Side-chain replacements in a minibinder against Pseudovibrio pseudoazurin

Target, pseudoazurin from Pseudovibrio: MKRILSTLLVSVLMAGGALAGEGKTYSVNQVTDASANTPSHMFRFEPDLLEVPLGATVKFDNFDGNHTVISIKKMTPDGGPKFKFSKMSPDRNVTFDTPGIYGVTCGIHGRFGMAMIIKVGEDSAEDLEGARSVVPGGRMGTKISQILDQLESK

Starting binder, 66 residues: HPPDAADDDDGDGFEQVIADYRLAIRWLRNGAPDPDENVDLDDDDLREILEVFEADLEYFEALARA

Co-folded model of the target and the binder:
């Protein structure tokens, strides 16, 4: 009698991996506050700290028409999106499919402190320490450090 | 009463704003790259920046005269 062929159906659960989900779209306003008397209070992202799940899309609204958006080079997770939008870019959306802490600035007003943090997915103490190690100098860095302090105090 | 040390003008005032813009415009007009190593800017970006800085400076100079 032949040995029983045990057809082990190894279900290869390689059903194409869970698609990076179509996440919710989050809006960030780029603000010029003409009532402010300093650049660090006049030029802002609102919110300047945005926490989103993996797969989220962020839209940068530039209703005043005076602001750009650009990745802070050293504060961009490896394999994460790098992006740059001019004042008049018609599509100002970024989908974040790589977790981590992203630094973002206005290429025009960053020198005056216009910057924000987008935290994508779950963070770790190592992610936060990594971000602090590459904080820019000047007013941009002062703003980023304040936001990292907010994130850490959570 | 102790001397009033509560002058609150240690932030960026209009004079500092104007000086910052004038310096940045001078750098951009002389073809010096923005020394901000944190972002990647090309020539189109620098022209866009210069245009906005010139408008911003005019705005802040007008405020300082008011």
């Amino acid at each position: 009698m032949k040995r029983i062929l045990s057809t082990l159906l190894v279900s290869v659960l390689m059903a194409g991996g869970a698609l990076a989900g179509e996440g919710k779209t989050y809006s960030v306003n780029q603000v010029t506050d003409a009532s402010a008397n300093t650049p660090s209070h006049m030029f802002r992202f609102e919110p300047d700290l945005l926490e989103v799940p993996l797969g989220a899309t962020v839209k940068f609204d530039n209703f005043d028409g005076n602001h750009t958006v650009i990745s802070i080079k050293k504060m961009t997770p490896d394999g994460g999106p790098k992006f740059k939008f001019s004042k008049m870019s018609p599509d100002r959306n970024v989908t974040f499919d790589t977790p981590g802490i992203y630094g973002v600035t206005c290429g025009i007003h960053g020198r005056f402190g216009m910057a924000m943090i987008i935290k994508v997915g779950e963070d770790s103490a190592e992610d936060l320490e990594g971000a602090r190690s590459v904080v820019p100098g000047g007013r941009m860095g002062t703003k980023i450090s304040q936001i990292l302090d907010q994130l850490e105090s959570k | 009463h102790p001397p009033d040390a509560a002058d609150d003008d240690d932030g960026d005032g209009f004079e500092q704003v104007i000086a910052d813009y004038r310096l940045a415009i001078r750098w951009l007009r002389n073809g010096a790259p923005d020394p901000d190593e944190n972002v990647d800017l090309d020539d189109d970006d620098l022209r866009e920046i210069l245009e906005v800085f010139e408008a911003d400076l005019e705005y802040f100079e007008a405020l300082a005269r008011a």

The site combined nonpolar target residues (Pro39, Met42, Phe43, Ile70, Ile108 and Phe112) with basic ones (Lys73, Lys84, Lys87, Arg111 and Arg139). The binder met them with two helices and the acidic loop between them. All structures and all shifts in binding described here came from computation, not from experiment. Each trial altered the working design, meaning the best binder up to that point, which at first was the starting sequence.

Trial 1. Leucine in place of Asp56 and histidine in place of Phe60, both in the second helix, ranked lower. Asp56 had hydrogen-bonded to target His109, and Phe60 had rested on target Met42 and Phe43. The variant could not be placed reliably, but leucine's inability to form that bond and histidine's greater polarity were plausible causes.

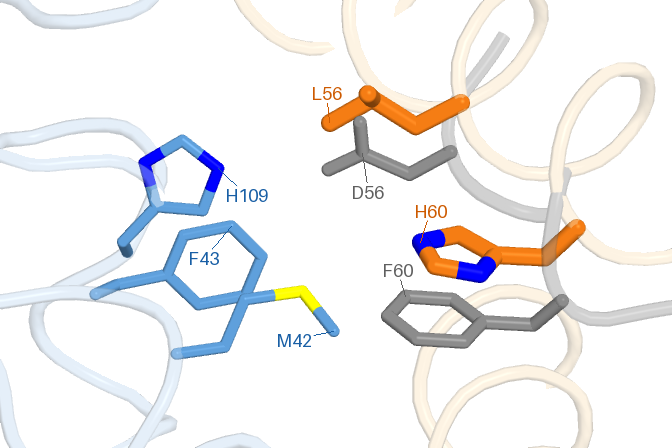
Leucine in place of Asp56 and histidine in place of Phe60, with old side chains gray, new ones orange, and target Met42, Phe43 and His109 blue. These views use one predicted model apiece and draw its polar contacts as dashes; the discussion ignores those that don't recur across predictions.

Trial 2. With glutamate in place of Asp42 in the connecting loop and serine in place of Asp45 in the second helix, predicted affinity decreased sharply. Both aspartates had formed salt bridges with target Lys84. No dependable structure emerged, although lengthening one acid and removing the other may have disrupted this pairing.

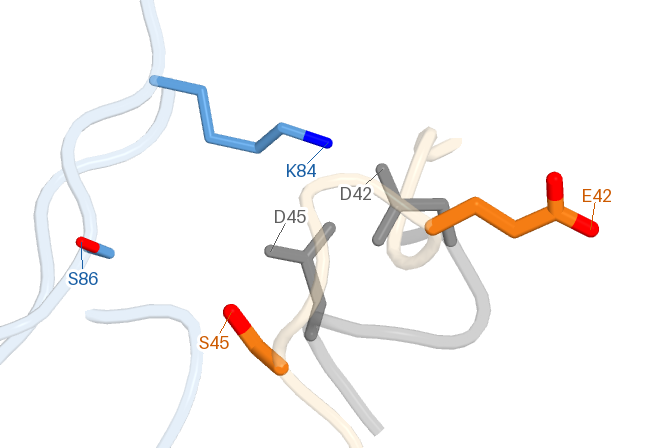
Glutamate in place of Asp42 and serine in place of Asp45, overlaid on the earlier pose beside target Lys84 and Ser86.

Trial 3. Tyrosine in place of Asp12 and glutamine in place of Glu37, both in loops, were predicted to be harmless but were not kept. Asp12 had lacked a stable contact, and the tyrosine only grazed target Thr38. Position 37 went from a backbone hydrogen bond with target Lys73 to a marginal contact.

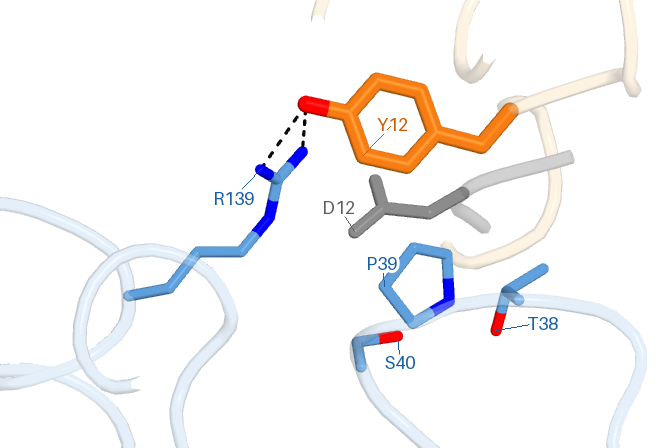
Tyrosine in place of Asp12, with target Thr38, Pro39, Ser40 and Arg139.

Trial 4. Leucine in place of loop residue Val39 and glutamate in place of Asp45 weakened the modelled interaction. The original residues had engaged target Ile70 and Lys84, respectively. Each replacement added a carbon while preserving chemical character, and without a trustworthy pose the loss remained unexplained.

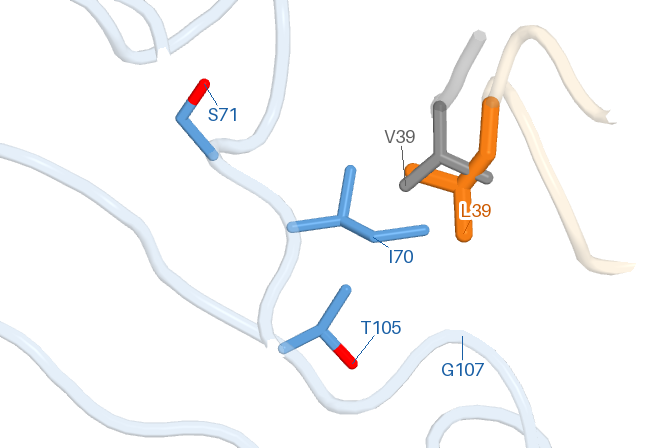
Leucine in place of Val39, with target Ile70, Ser71, Thr105 and Gly107.

Trial 5. Isoleucine in place of Asp20 and arginine in place of Tyr21, in the first helix, left the ranking about level and were not adopted. Position 20 lost its salt bridge to target Arg139 but lay against target Arg111 and Phe112. The new arginine only brushed target Phe43, His109 and Phe112, whereas the tyrosine had packed against Phe112. Added packing, including binder Tyr59 on target Ala34, may have offset the losses.

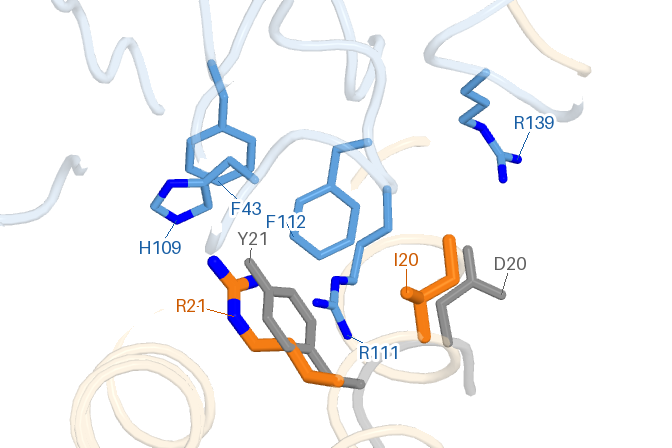
Isoleucine in place of Asp20 and arginine in place of Tyr21, with target Phe43, His109, Arg111, Phe112 and Arg139.

Trial 6. Histidine in place of Ile49 and alanine in place of Phe53, in the second helix, were predicted to be harmful. Histidine retained the contacts with target Gly107 and Ile108 and added a hydrogen bond to target Thr68. Alanine gave up the ring's packing against target Ile108, Arg111 and Phe112, and binder Asp40 lost its backbone bond to target Lys84. These losses apparently outweighed the gains.

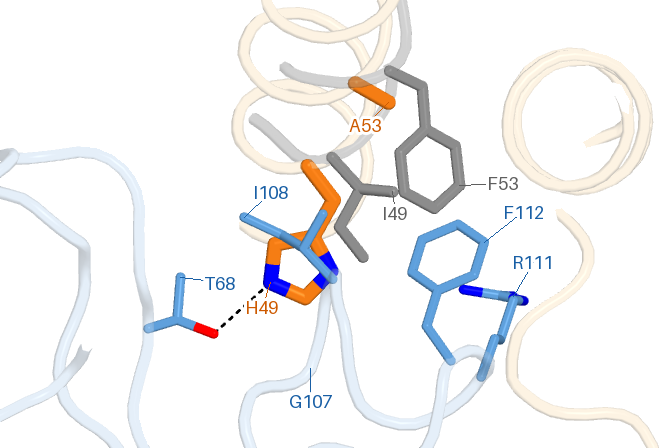
Histidine in place of Ile49 and alanine in place of Phe53, with target Thr68, Gly107, Ile108, Arg111 and Phe112.

Trial 7. With asparagine in place of both Asp20 and Asp56, predicted affinity decreased. Position 20 stayed against target Phe112 but lost the salt bridge to target Arg139, while the hydrogen bond from position 56 to target His109 faded to a glancing contact. Because asparagine closely matches aspartate in size, the result suggested that a carboxylate mattered at one or both positions.

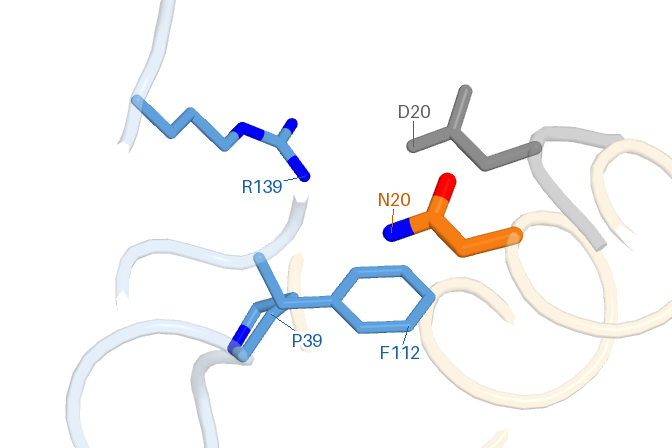
Asparagine in place of Asp20, with target Pro39, Phe112 and Arg139.

Trial 8. Leucine in place of Phe14, in the first helix, and aspartate in place of Phe53 made the modelled interaction much stronger, and both entered the working design. Position 14 had no persistent target contact before or after. Asp53 exchanged aromatic packing for a salt bridge with target Arg111, the binder shifted, and its Phe60 reached target Pro39. The charge pairing plausibly helped, but the effects of the two replacements could not be separated.

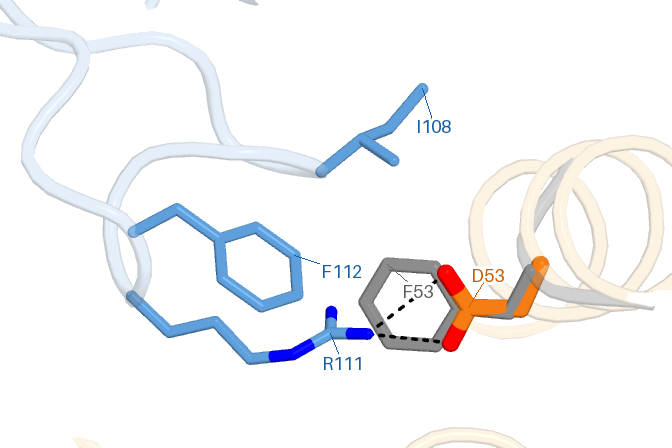
Aspartate in place of Phe53, with target Ile108, Arg111 and Phe112.

Trial 9. Asparagine in place of Asp8, in the N-terminal loop, and glutamate in place of Asp45 ranked far lower. Position 8, previously without a steady partner, gained a backbone hydrogen bond to target Arg139, and Glu45 kept the salt bridge to target Lys84. However, the binder moved: its Asp42, Glu51 and Phe60 lost their links to target Lys84, Lys87 and Pro39, respectively. The longer acid, also present in trial 4, may have fitted poorly around the lysine.

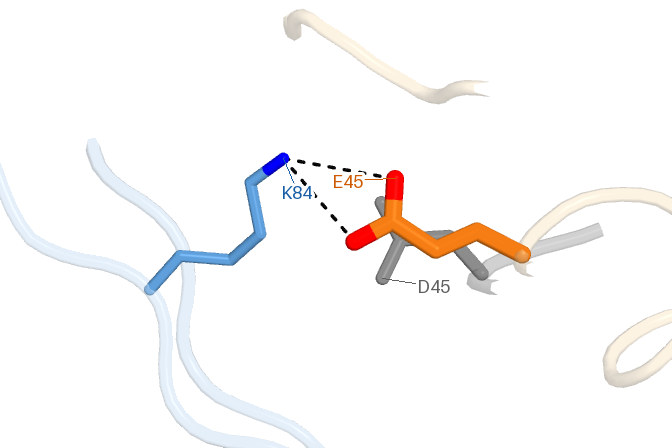
Glutamate in place of Asp45, with target Lys84.

Trial 10. Leucine in place of Asp8 and isoleucine in place of Val52, in the second helix, decreased predicted affinity. Leucine gained packing against target Phe112 and a backbone bond to target Arg139, while isoleucine touched target Lys87 and Ile108 as valine had. These contacts did not account for the decline.

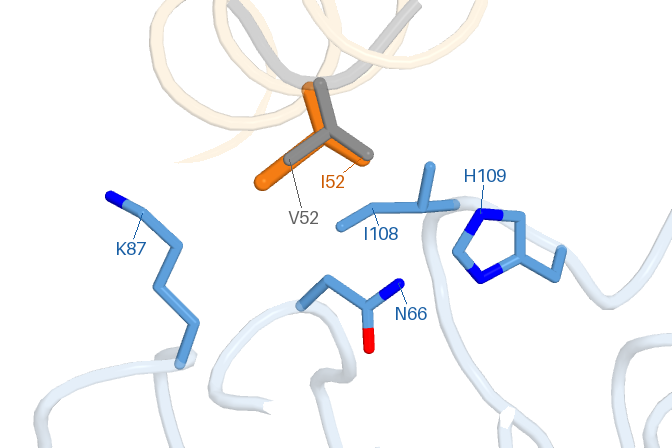
Isoleucine in place of Val52, with target Asn66, Lys87, Ile108 and His109.

Trial 11. Tyrosine in place of Val17, in the first helix, and tryptophan in place of Asp42 were predicted to be very harmful. The valine had sat against target Pro39, and the aspartate had paired with target Lys84. The variant's position was uncertain, so crowding and loss of charge were only possible explanations.

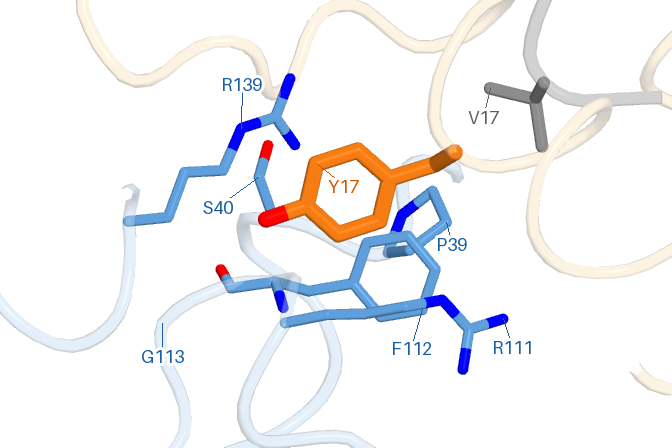
Tyrosine in place of Val17, overlaid on the earlier pose near target Pro39, Phe112 and Arg139.

Trial 12. With arginine in place of loop residue Asn38 and phenylalanine in place of Tyr59 in the second helix, the modelled interaction became far weaker. Asn38 had bonded backbone to backbone with target Lys73 and touched target Pro136, while Tyr59 had contacted target Met42. No reliable arrangement was found, but a long cation may have suited this basic surface poorly.

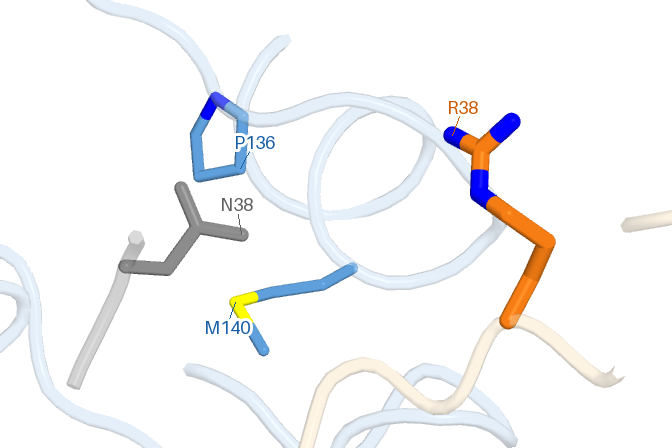
Arginine in place of Asn38, overlaid on the earlier pose near target Pro136 and Met140.

Trial 13. Leucine in place of Val39 and tyrosine in place of Asp53 left predicted affinity essentially unchanged and were not retained. Leucine extended the contact with target Ile70 to Ile72 and Thr105. Tyrosine lost the salt bridge to target Arg111 but packed against target Ile108 and Phe112 and hydrogen-bonded to the Ile108 backbone. The bridge thus appeared dispensable when other contacts compensated.

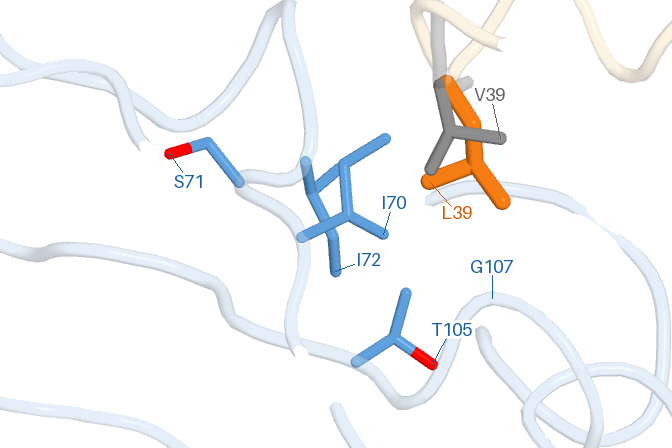
Leucine in place of Val39, with target Ile70, Ile72 and Thr105.

Trial 14. Glutamate in place of loop residue Asp40 and valine in place of Ile49 ranked lower. The acid's salt bridge moved from target Lys73 to Lys82, and its backbone bond to target Lys84 disappeared. The smaller valine reached target Ile108 but no longer Gly107. Either change could have loosened the fit.

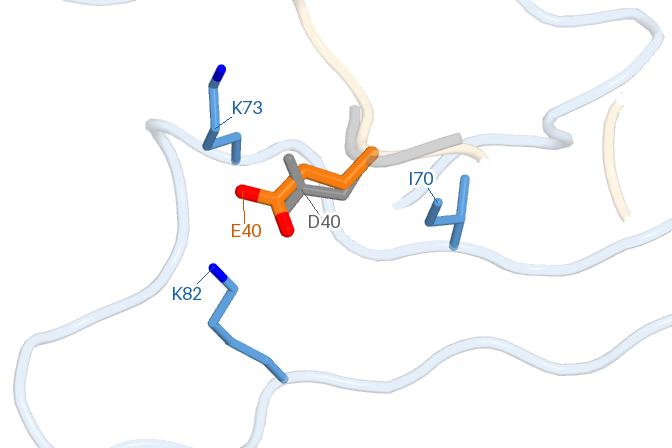
Glutamate in place of Asp40, with target Ile70, Lys73 and Lys82.

Trial 15. Leucine in place of Asn38 and methionine in place of Phe60 brought a large decrease in predicted affinity. Asn38 had held the loop against target Lys73 and Pro136, and Phe60 had covered target Pro39 and Met42. The complex could not be modelled with confidence. Together with trials 1 and 12, this suggested that both positions were sensitive, although neither was tested alone.

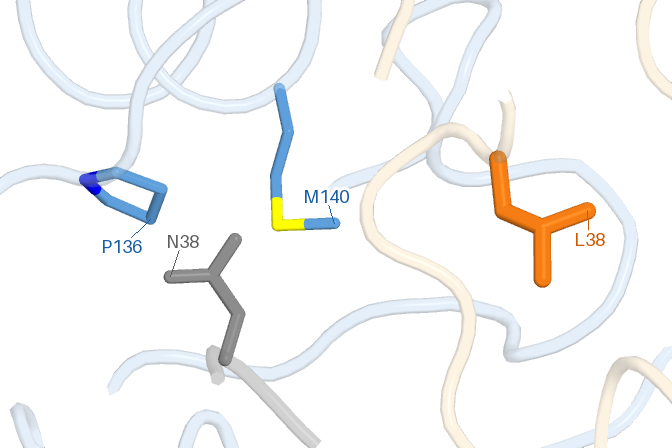
Leucine in place of Asn38, overlaid on the earlier pose near target Pro136 and Met140.

Trial 16. Glutamine in place of loop residue Asp9 and valine in place of Tyr21 ranked much lower. Position 9 lost its faint contacts with target Ser40 and His41. Valine still met target Phe112 but, unlike tyrosine, missed target Pro39, as did binder Phe60 in the shifted pose. Uncovering that proline may have contributed.

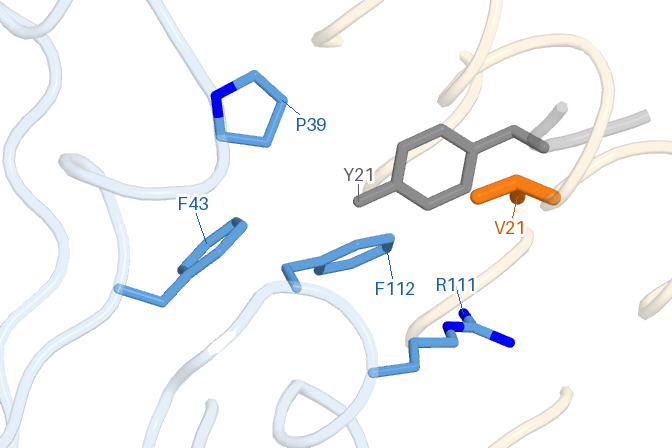
Valine in place of Tyr21, with target Pro39, Phe43, Arg111 and Phe112.

Trial 17. Alanine in place of Gly13 and isoleucine in place of Leu14, in the first helix, were predicted to be helpful and joined the working design. Neither position had made a lasting contact, but alanine now rested on target Thr38 and isoleucine skimmed target Ala34 and Met42. The binder shifted, bringing its Gln16 onto target Pro39 and its Val17 onto target Met42 and Phe112, while its Glu51 and Phe60 left target Lys87 and Pro39. Closer helix packing and alanine's greater helix propensity were plausible contributors.

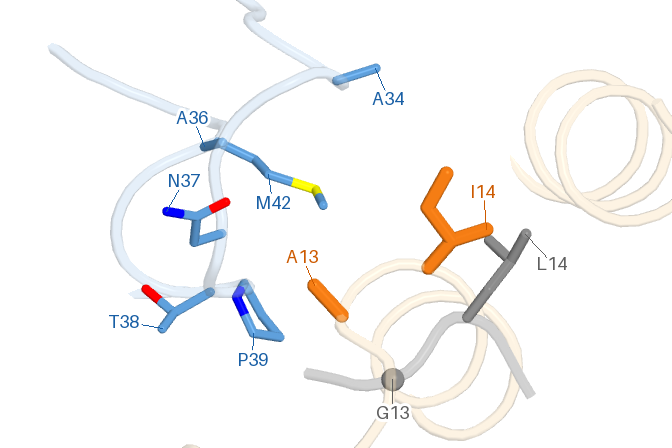
Alanine in place of Gly13 and isoleucine in place of Leu14, with the old binder overlaid on the new pose near target Ala34, Thr38, Pro39 and Met42.

The best design came from trial 17, carried Ala13, Ile14 and Asp53, and ranked far higher than the start, with a confidently predicted interface.

Final binder: HPPDAADDDDGDAIEQVIADYRLAIRWLRNGAPDPDENVDLDDDDLREILEVDEADLEYFEALARA

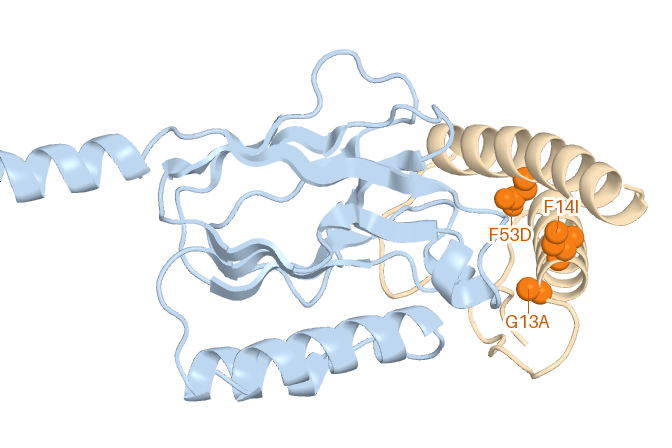
The final complex, with the target pale blue, the binder pale orange and side chains that differ from the start as orange spheres.

Overall, the predictions favored short acids facing the target's basic residues. Binder Asp40, Asp42 and Asp45 engaged the cluster of target Lys73, Lys82 and Lys84. Binder Asp20 and, in the final pose, Asp8 paired with target Arg139, and binder Asp56 hydrogen-bonded to target His109. Binder position 53 suited aspartate against target Arg111, although tyrosine accompanied by Leu39 did about as well.

For packing, the models favored compact nonpolar side chains at binder positions 13 and 17 near target Thr38 and Pro39, and branched ones at 39, 49 and 52 around target Ile70 and Ile108. They also favored aromatic rings at binder positions 21 and 60, against target Phe112 and Met42, and asparagine at 38. They argued against lengthening the acids at binder positions 40, 42 and 45, removing the acid at 56, enlarging 17 or 38, and shrinking 21 or 49. Because every trial paired two replacements, these preferences for single positions remained inferences.